Q: The target is a bacterial NIPSNAP domain-containing protein: MIYDHRTYTCRPGTIRKHLTLYGEHGFDVQRRHLGEPIVYGAVETGDVNSYVHIWCYDDAADRAARRAALAADPEWQVYLKRSAEAGYLVSQVNQLLAPVPFFTPKRG

The starting antibody Fv, numbered sequentially along each chain, is: VH: QVQLVQSGAEVKKPGASVKVSCKASGYTDTTYAMHWVRQAPGQGLEWMGRIYFDEPITKYAPRLQDRVTMTRDTSTSTVYMELSSLRSEDTAVYYCARLDSLDDDYWGQGTTVTVSS VL: DVVMTQSPLSLPVTLGQPASISCKSSQSFQASLWPIPINWFQQRPGQSPRRLIYEVSKRDSGVPDRFSGSGSGTDFTLKISRVEAEDVGVYYCMQSLKKPYTFGQGTRLEIK

Predicted complex (target, then binder):
């Protein structure tokens, strides 16, 4: 099992518009391919124009397969076009994490 | 100015099908979704589904998914909704609409479909 | 499906008086910092619906400021501070978070 911890940053003043766009057009198709995220939240302190989302996969092969299926889905491609045209996103960063043996995330 | 113009009223017998059109004008962007909402006489609004225009990706309300088909024609900027195996309870006004939260909403004028024996 | 329940279903109001319409959802919308996708529509007699309010409390363009929305969790409200003759019609709440999108039953506002 691996976690993909992702931090996305928006132009100041646009994060609410971006997450509205994503919630309406991107979240359902992303969840259909990747499963339920462990965490999905906007940053309240520090870099407040960022949000964090964490996805869980069985292994690196599972991650590659699910992400390839998502990338090929035309509904995801429609979202990506709308997001690119809106221009709210500035940067994306990820970290792959190994689970620790003494903790299992709660299903939300 | 964005306008949605629907096809005219229809009278159908039970078991038949109806195909309602919705032509969009005033658009240059083709990434929008068109929604269909119906309203039976004296009743409230019921969401039927939506289709993305650029890629004709559909999502239907579960209660209708076996009988509804949405399509589009890029050359005429037109979206279609077809409802098969019509029943008397399908008598309603059928609306097409754009409902994106970040934009103003736009509605067609409605198409009355009457199903009677 | 998320069920949206409106009350009252019939609302006779005297001109110039306030009106209030309640909408309750069968599921809680847990978003402390983010807009909840609750919408309010007006349908005047013989017309297509028109969105008045989106994201609980934001007015669409051209909507008079006598209309306001509020709420959180499962409980949402549309208020009209002073009812005018042009406000006659049916009002619907709608949730647009989960598909299928679902409407309340409607509230018929009439001048008495």
């Amino acid at each position: 099992m691996i976690y993909d911890h992702r931090t996305y940053t928006c132009r100041p003043g646009t994060i609410r518009k971006h997450l509205t766009l994503y919630g309406e057009h991107g979240f359902d198709v992303q969840r259909r391919h990747l499963g339920e995220p462990i965490v999905y939240g906007a940053v309240e302190t520090g870099d407040v124009n960022s949000y964090v989302h964490i996805w869980c996969y069985d292994d690196a092969a599972d991650r590659a397969a699910r992400r390839a299926a998502l990338a090929a889905d035309p509904e995801w491609q429609v979202y990506l076009k709308r997001s690119a045209e809106a221009g709210y996103l500035v940067s994306q960063v990820n970290q792959l994490l190994a689970p620790v043996p003494f903790f299992t995330p709660k299903r939300g | 100015q964005v306008q949605l113009v629907q096809s005219g009223a229809e009278v159908k017998k039970p078991g038949a099908s109806v195909k309602v059109s919705c032509k969009a004008s005033g658009y240059t962007d083709t990434t929008y979704a068109m929604h269909w909402v119906r309203q039976a006489p004296g009743q409230g609004l019921e969401w039927m589904g939506r289709i993305y225009f650029d890629e004709p990706i559909t999502k239907y309300a579960p209660r209708l998914q076996d009988r509804v088909t949405m399509t589009r024609d890029t050359s005429t900027s037109t979206v279609y909704m077809e409802l098969s195996s019509l029943r008397s309870e399908d008598t309603a006004v059928y609306y097409c609409a754009r409902l994106d939260s970040l934009d103003d909403d736009y509605w067609g004028q409605g198409t009355t479909v009457t199903v009677s024996s | 499906d998320v069920v949206m329940t409106q009350s009252p279903l019939s609302l006779p109001v005297t001109l110039g008086q306030p009106a209030s319409i309640s909408c309750k959802s069968s599921q809680s919308f847990q978003a402390s910092l983010w807009p909840i996708p609750i919408n309010w529509f007006q349908q005047r007699p013989g017309q297509s619906p028109r969105r008045l309010i989106y994201e609980v409390s934001k007015r669409d363009s051209g909507v008079p400021d006598r209309f306001s929305g509020s709420g959180s969790g499962t409980d949402f409200t549309l208020k009209i501070s002073r009812v005018e003759a042009e406000d006659v019609g049916v009002y619907y709440c709608m949730q647009s978070l989960k598909k299928p999108y679902t409407f309340g039953q409607g509230t018929r506002l009439e001048i008495k």

A: All structures and outcomes here are computed rather than measured, with each change judged by how a predicted interface scores.

Q: What does heavy A33D do?

A: Heavy A33, in CDR-H1, has no stable contact with the target. The variant is superior by the score and becomes the reference, the design that further changes are built on and compared with. The aspartate forms a salt bridge with target R82, which also gains contacts with heavy Y52 and D54, while heavy D54 lets go of target K81. An acid beside this arginine probably explains the gain.

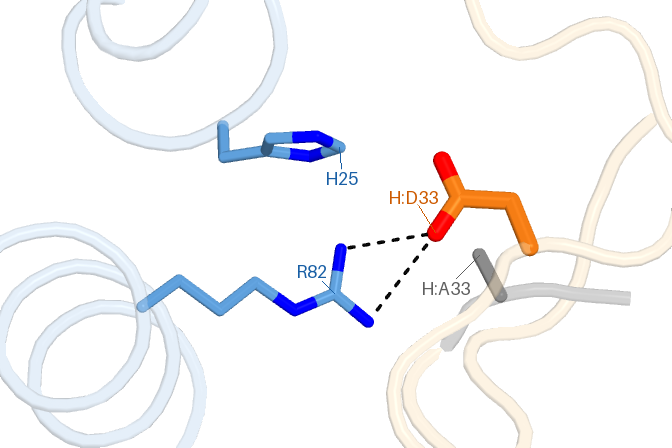
Heavy A33D is shown with target H25 and R82, with the old side chain gray, the new one orange and target residues blue. Throughout, dashed lines are the polar contacts of just the one model drawn; the text follows the consensus of the predictions, so the two can differ.

Q: What about heavy Y32F + heavy S101D + light Y101P?

A: Heavy Y32 grazes target R82, heavy S101 hydrogen-bonds to target E24, and light Y101 has no steady contact. The combination is predicted to be harmful, so the reference stands. The bond to target E24 disappears, as does a salt bridge from heavy R50 to target E75. An aspartate may be unwelcome near a glutamate, but no single change can be blamed.

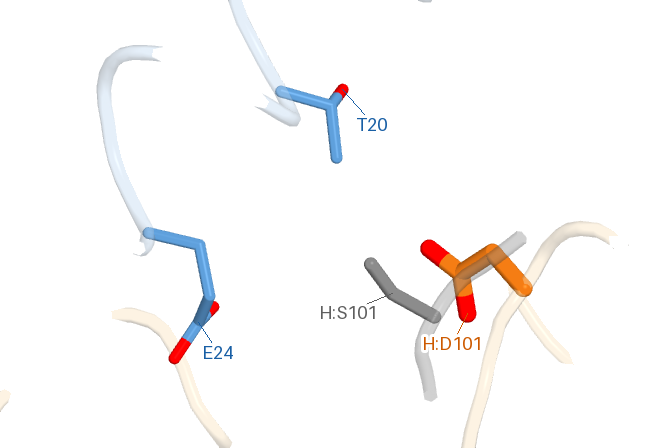
Heavy S101D is shown with target T20 and E24.

Q: And heavy E55M?

A: This CDR-H2 glutamate rests against target V78. Methionine is predicted to be neutral and is not kept. It reaches target P74 as well, but the extra nonpolar contact seems to add little.

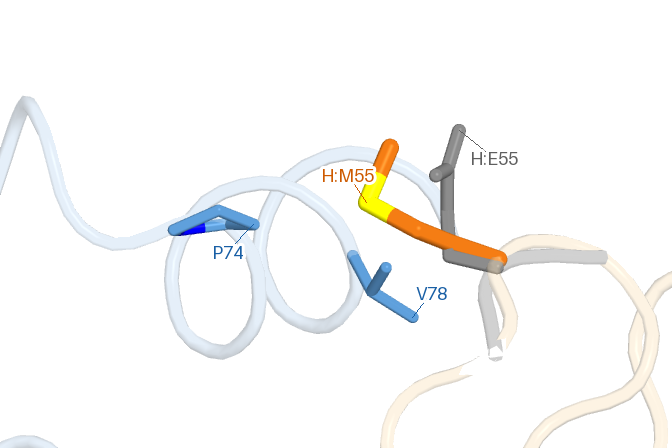
Heavy E55M is shown with target P74 and V78.

Q: How does heavy T31S fare?

A: The threonine only brushes target R82 and E85. Serine is predicted to be beneficial and enters the reference. It hydrogen-bonds to target E85, and heavy D54 regains its salt bridge with target K81. Losing the methyl group may let the hydroxyl turn toward the acid.

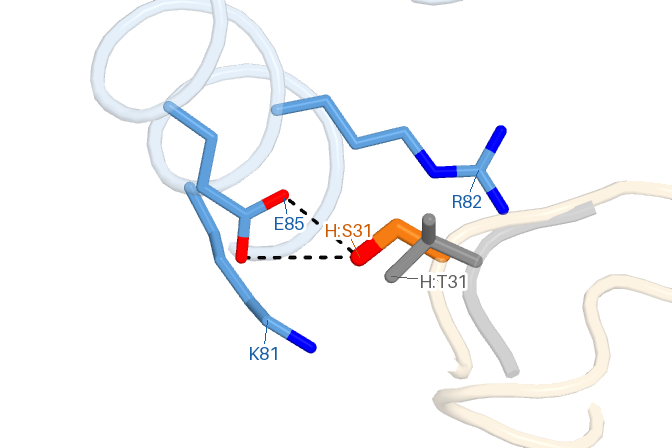
Heavy T31S is shown with target K81, R82 and E85.

Q: What happens with heavy Y32N + Y52K + S101P?

A: Heavy Y32 has a backbone hydrogen bond with target R82, and heavy S101 bonds to target E24. Heavy Y52 hydrogen-bonds to target H25 and lies against H25, V78 and R82. The variant is far inferior by the score and is dropped. Its placement on the target is too uncertain to read contacts from. Trading a well-packed ring for a positive charge near an arginine is a plausible cause, though the other changes may contribute.

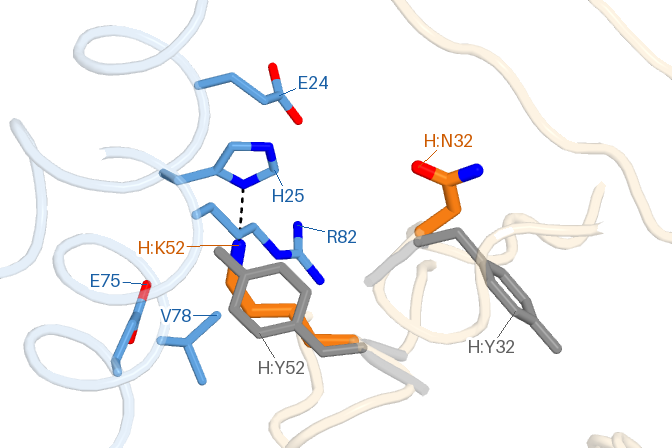
Heavy Y52K and Y32N are shown with target E24, H25, E75, V78 and R82.

Q: What about light L33V + W34I + K58T?

A: In the reference, light L33 has no lasting contact, light W34 leans on target R16, and light K58 skims that same arginine. The set is predicted to be helpful and becomes the reference. Light V33 now meets target I15 and A42, light I34 sits against target L19, and light T58 still only skims target R16. Compact branched side chains in CDR-L1 may suit this nonpolar patch, although the credit belongs to the set.

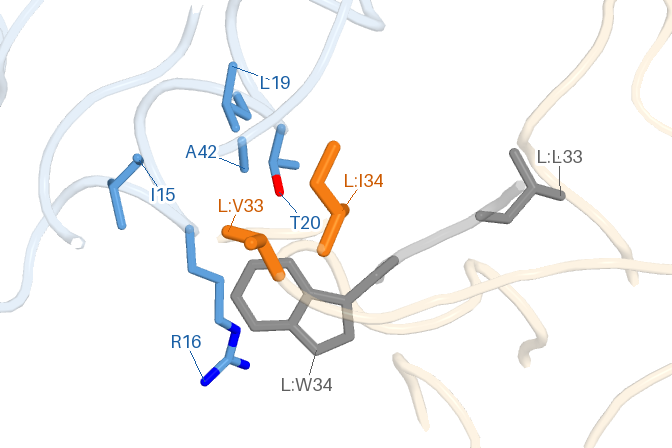
Light W34I and L33V are shown with target I15, R16, L19, T20 and A42.

Q: And heavy D100S + S101N + D105N, in CDR-H3?

A: Heavy D100 holds its negative charge near target E24, heavy S101 hydrogen-bonds to that glutamate, and heavy D105 has no steady partner. Superior by the score, this variant is the new reference. Heavy S100 grazes target E24, heavy N101 packs against it, and heavy N105 remains without a partner. Removing two acids may ease repulsion, though the changes are not separated and heavy D33 now lies near target E24.

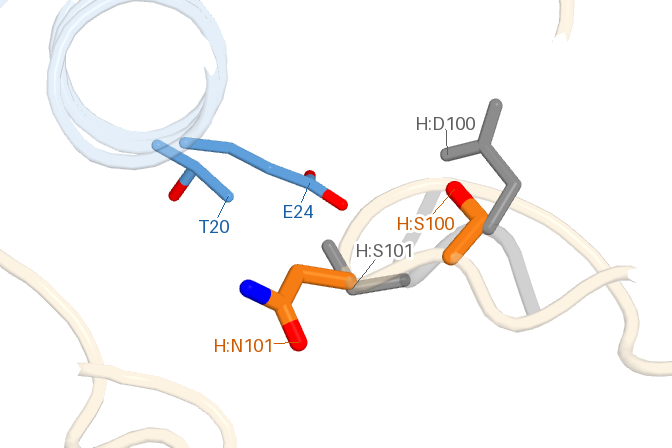
Heavy S101N and D100S are shown with target T20 and E24.

Q: What does heavy S31G do?

A: The serine hydrogen-bonds to target E85. Glycine is predicted to be harmless, but is not adopted. It merely brushes target R82, and the bridge from heavy D54 to target K81 is lost. New contacts from light V33 to target E44 and light E55 to target T20 may compensate, or the serine's bond may matter little.

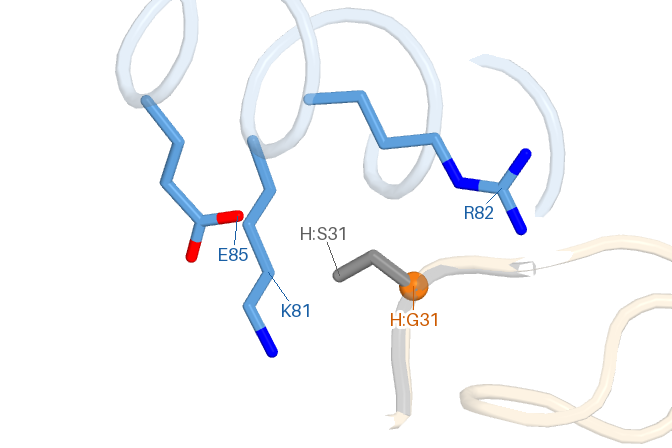
Heavy S31G is shown with target K81, R82 and E85.

Q: How about light V33M?

A: The valine touches target A42. The variant is about level by the score, so valine stays. Methionine lies against target E44 instead and has a backbone hydrogen bond with target R16, apparently an even trade.

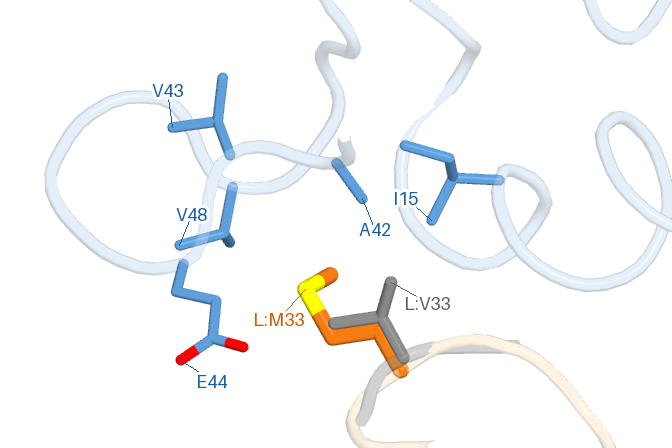
Light V33M is shown with target I15, A42, V43, E44 and V48.

Q: And heavy Y52R?

A: The tyrosine nestles among target H25, V78 and R82. Arginine is predicted to be strongly deleterious and is rejected. No reliable arrangement of the complex emerges. This isolated change shows that the position matters: the site probably favors an aromatic ring and resists another positive charge beside target R82, which also fits the variant carrying heavy Y52K.

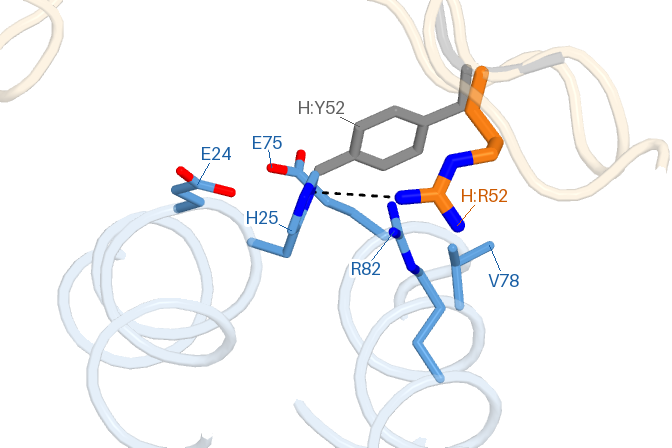
Heavy Y52R is shown with target E24, H25, E75, V78 and R82.

Q: What comes of light V33I?

A: Again the valine starts against target A42. The change is predicted to be neutral, leaving the reference as it is. Isoleucine keeps that contact and adds a backbone hydrogen bond with target R16, suggesting room for a slightly larger side chain.

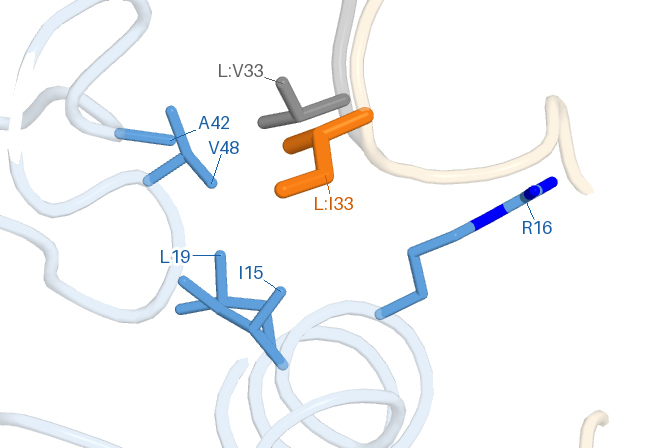
Light V33I is shown with target I15, R16, L19, A42 and V48.

Q: What about light K98Q?

A: This CDR-L3 lysine has no persistent contact with the target. The swap is predicted to be harmless and is not carried forward. Glutamine finds no partner either, which likely explains the indifference.

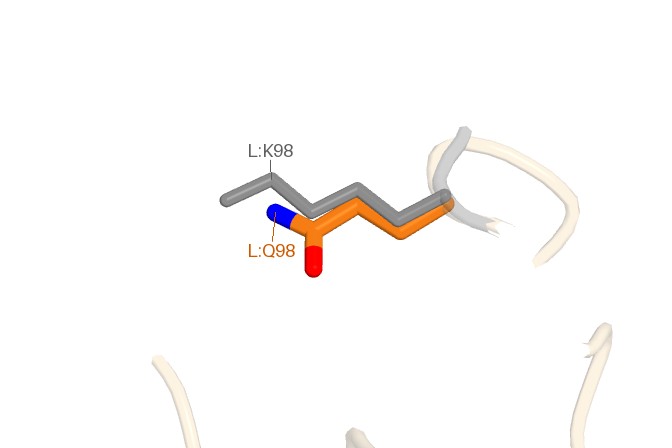
Light K98Q is shown with no target residue near enough to draw.

Q: How does heavy S31W + heavy N101Y + light V33E fare?

A: Heavy S31 bonds to target E85, heavy N101 rests on target E24, and light V33 touches target A42. Together the changes are predicted to be very harmful, and none is kept. Heavy W31 lies against target R82 and E85. Heavy Y101 shifts to target T20, which heavy L102 stops touching, and heavy D54 loses target K81. Light E33 gains a backbone hydrogen bond with target R16 but presses an acid against target E44. Repulsion and crowding could both contribute.

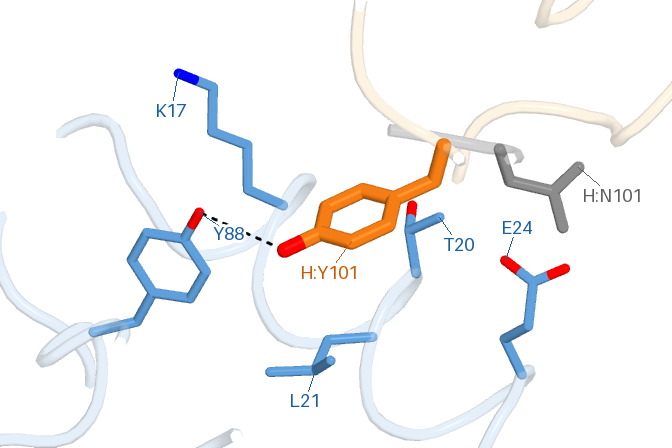
Heavy N101Y is shown with target K17, T20, L21, E24 and Y88.

Q: And heavy D33A + heavy N101S + light T58K?

A: Each restores a starting residue. Heavy D33 bridges to target R82 while lying near target E24, heavy N101 packs against that glutamate, and light T58 has no steady contact. By the score the variant is far inferior, and the reference holds. The complex cannot be placed with confidence. Losing the salt bridge is a likely contributor, since heavy A33D helps on its own, but the other reversions may matter too.

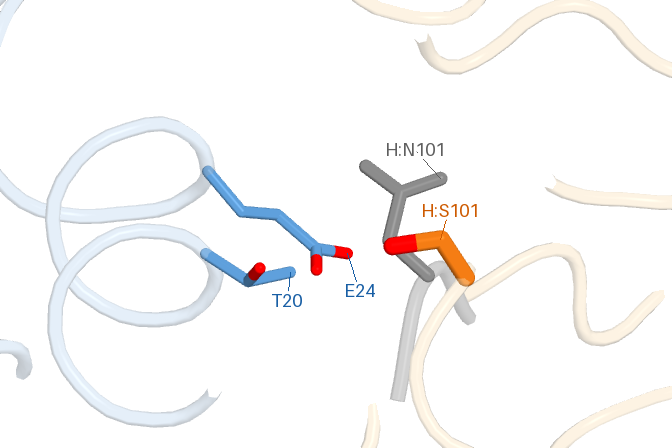
Heavy N101S is shown with target T20 and E24.

Q: What does light P35R do?

A: The proline sits against target R16. Arginine is predicted to be neutral, so proline remains. The contact survives despite the neighboring positive charges, perhaps because two flexible side chains can adjust to limit repulsion.

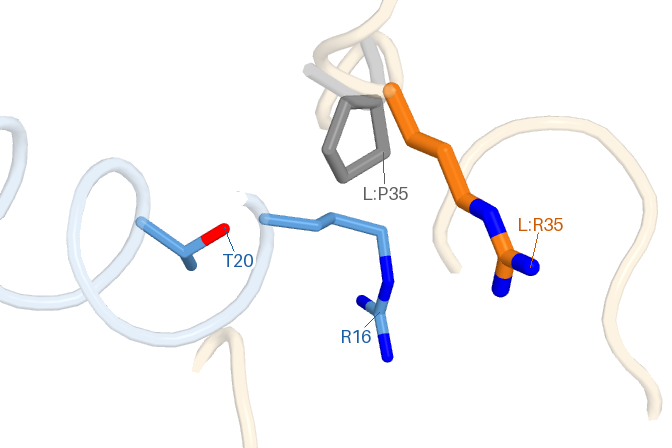
Light P35R is shown with target R16 and T20.

Q: How about heavy E55S?

A: The glutamate rests on target V78. Serine is about equal by the score and is not retained. It hardly reaches that valine, while heavy S31 gains a hydrogen bond to target K81. Together with heavy E55M, this suggests a permissive position.

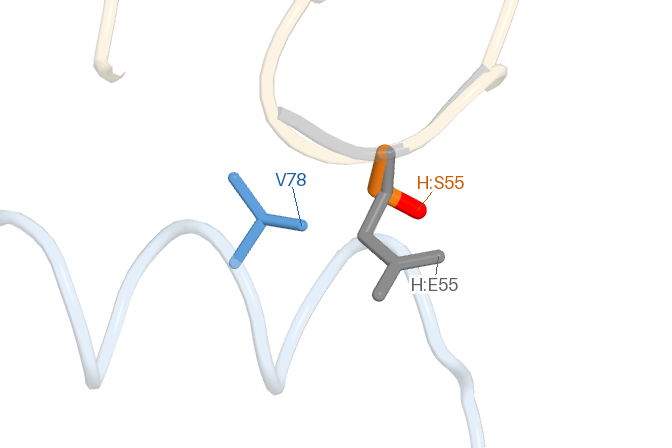
Heavy E55S is shown with target V78.

Q: And heavy I57V + light V33L + light I34V?

A: Heavy I57 covers target P74, E75 and V78, light V33 touches target A42, and light I34 meets target L19. The set is predicted to be harmless, without replacing the reference. Heavy V57 loses target V78, light L33 moves to target I15, light V34 keeps target L19, and heavy K59 comes near the similarly charged target R32. The swaps probably preserve enough nonpolar packing.

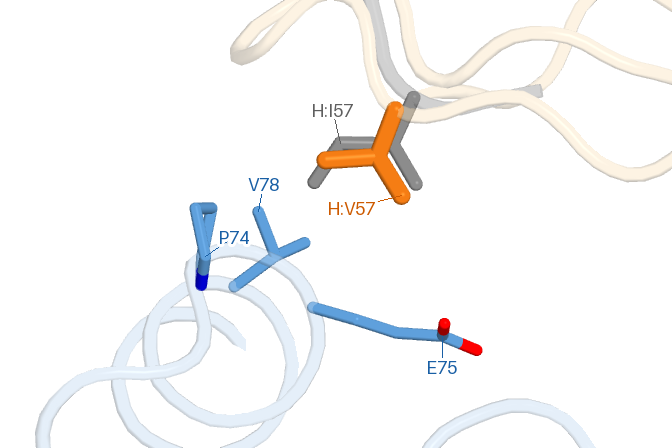
Heavy I57V is shown with target P74, E75 and V78.

Q: Which design is best overall?

A: It carries heavy T31S + A33D + D100S + S101N + D105N and light L33V + W34I + K58T. It is far superior to the start by the score, and its interface is confidently predicted.

Its sequence is: VH: QVQLVQSGAEVKKPGASVKVSCKASGYTDTSYDMHWVRQAPGQGLEWMGRIYFDEPITKYAPRLQDRVTMTRDTSTSTVYMELSSLRSEDTAVYYCARLSNLDDNYWGQGTTVTVSS VL: DVVMTQSPLSLPVTLGQPASISCKSSQSFQASVIPIPINWFQQRPGQSPRRLIYEVSTRDSGVPDRFSGSGSGTDFTLKISRVEAEDVGVYYCMQSLKKPYTFGQGTRLEIK

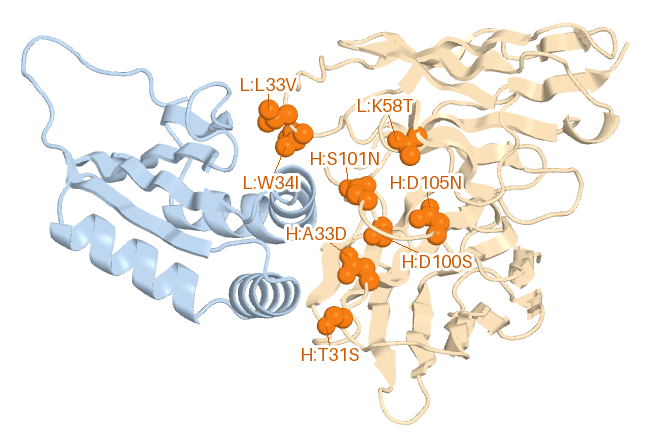
The whole final complex is shown with the target pale blue, the binder pale orange and side chains that differ from the start as orange spheres.

Q: What does this target want from a binder?

A: Most clearly, the predictions favor an acid at heavy 33 facing target R82, and tyrosine at heavy 52 among target H25, V78 and R82. Around them, heavy D54 pairs with target K81 and R82, heavy R50 pairs with target E75, and heavy L102 packs against target K17, T20 and L21, although those three binder residues are never varied.

They also favor a small residue at heavy 31. On evidence from grouped changes, they favor modest uncharged polar residues at heavy 100 and 101, near target E24, and aliphatic ones at light 33 and 34, near target A42 and L19. Heavy 55, light 35 and light 98 tolerate the changes tried.

The main thing to avoid is a positive side chain at heavy 52. More tentatively, the predictions disfavor acids at heavy 101 or light 33 and bulky rings at heavy 31 or 101, which appear only in inferior combinations.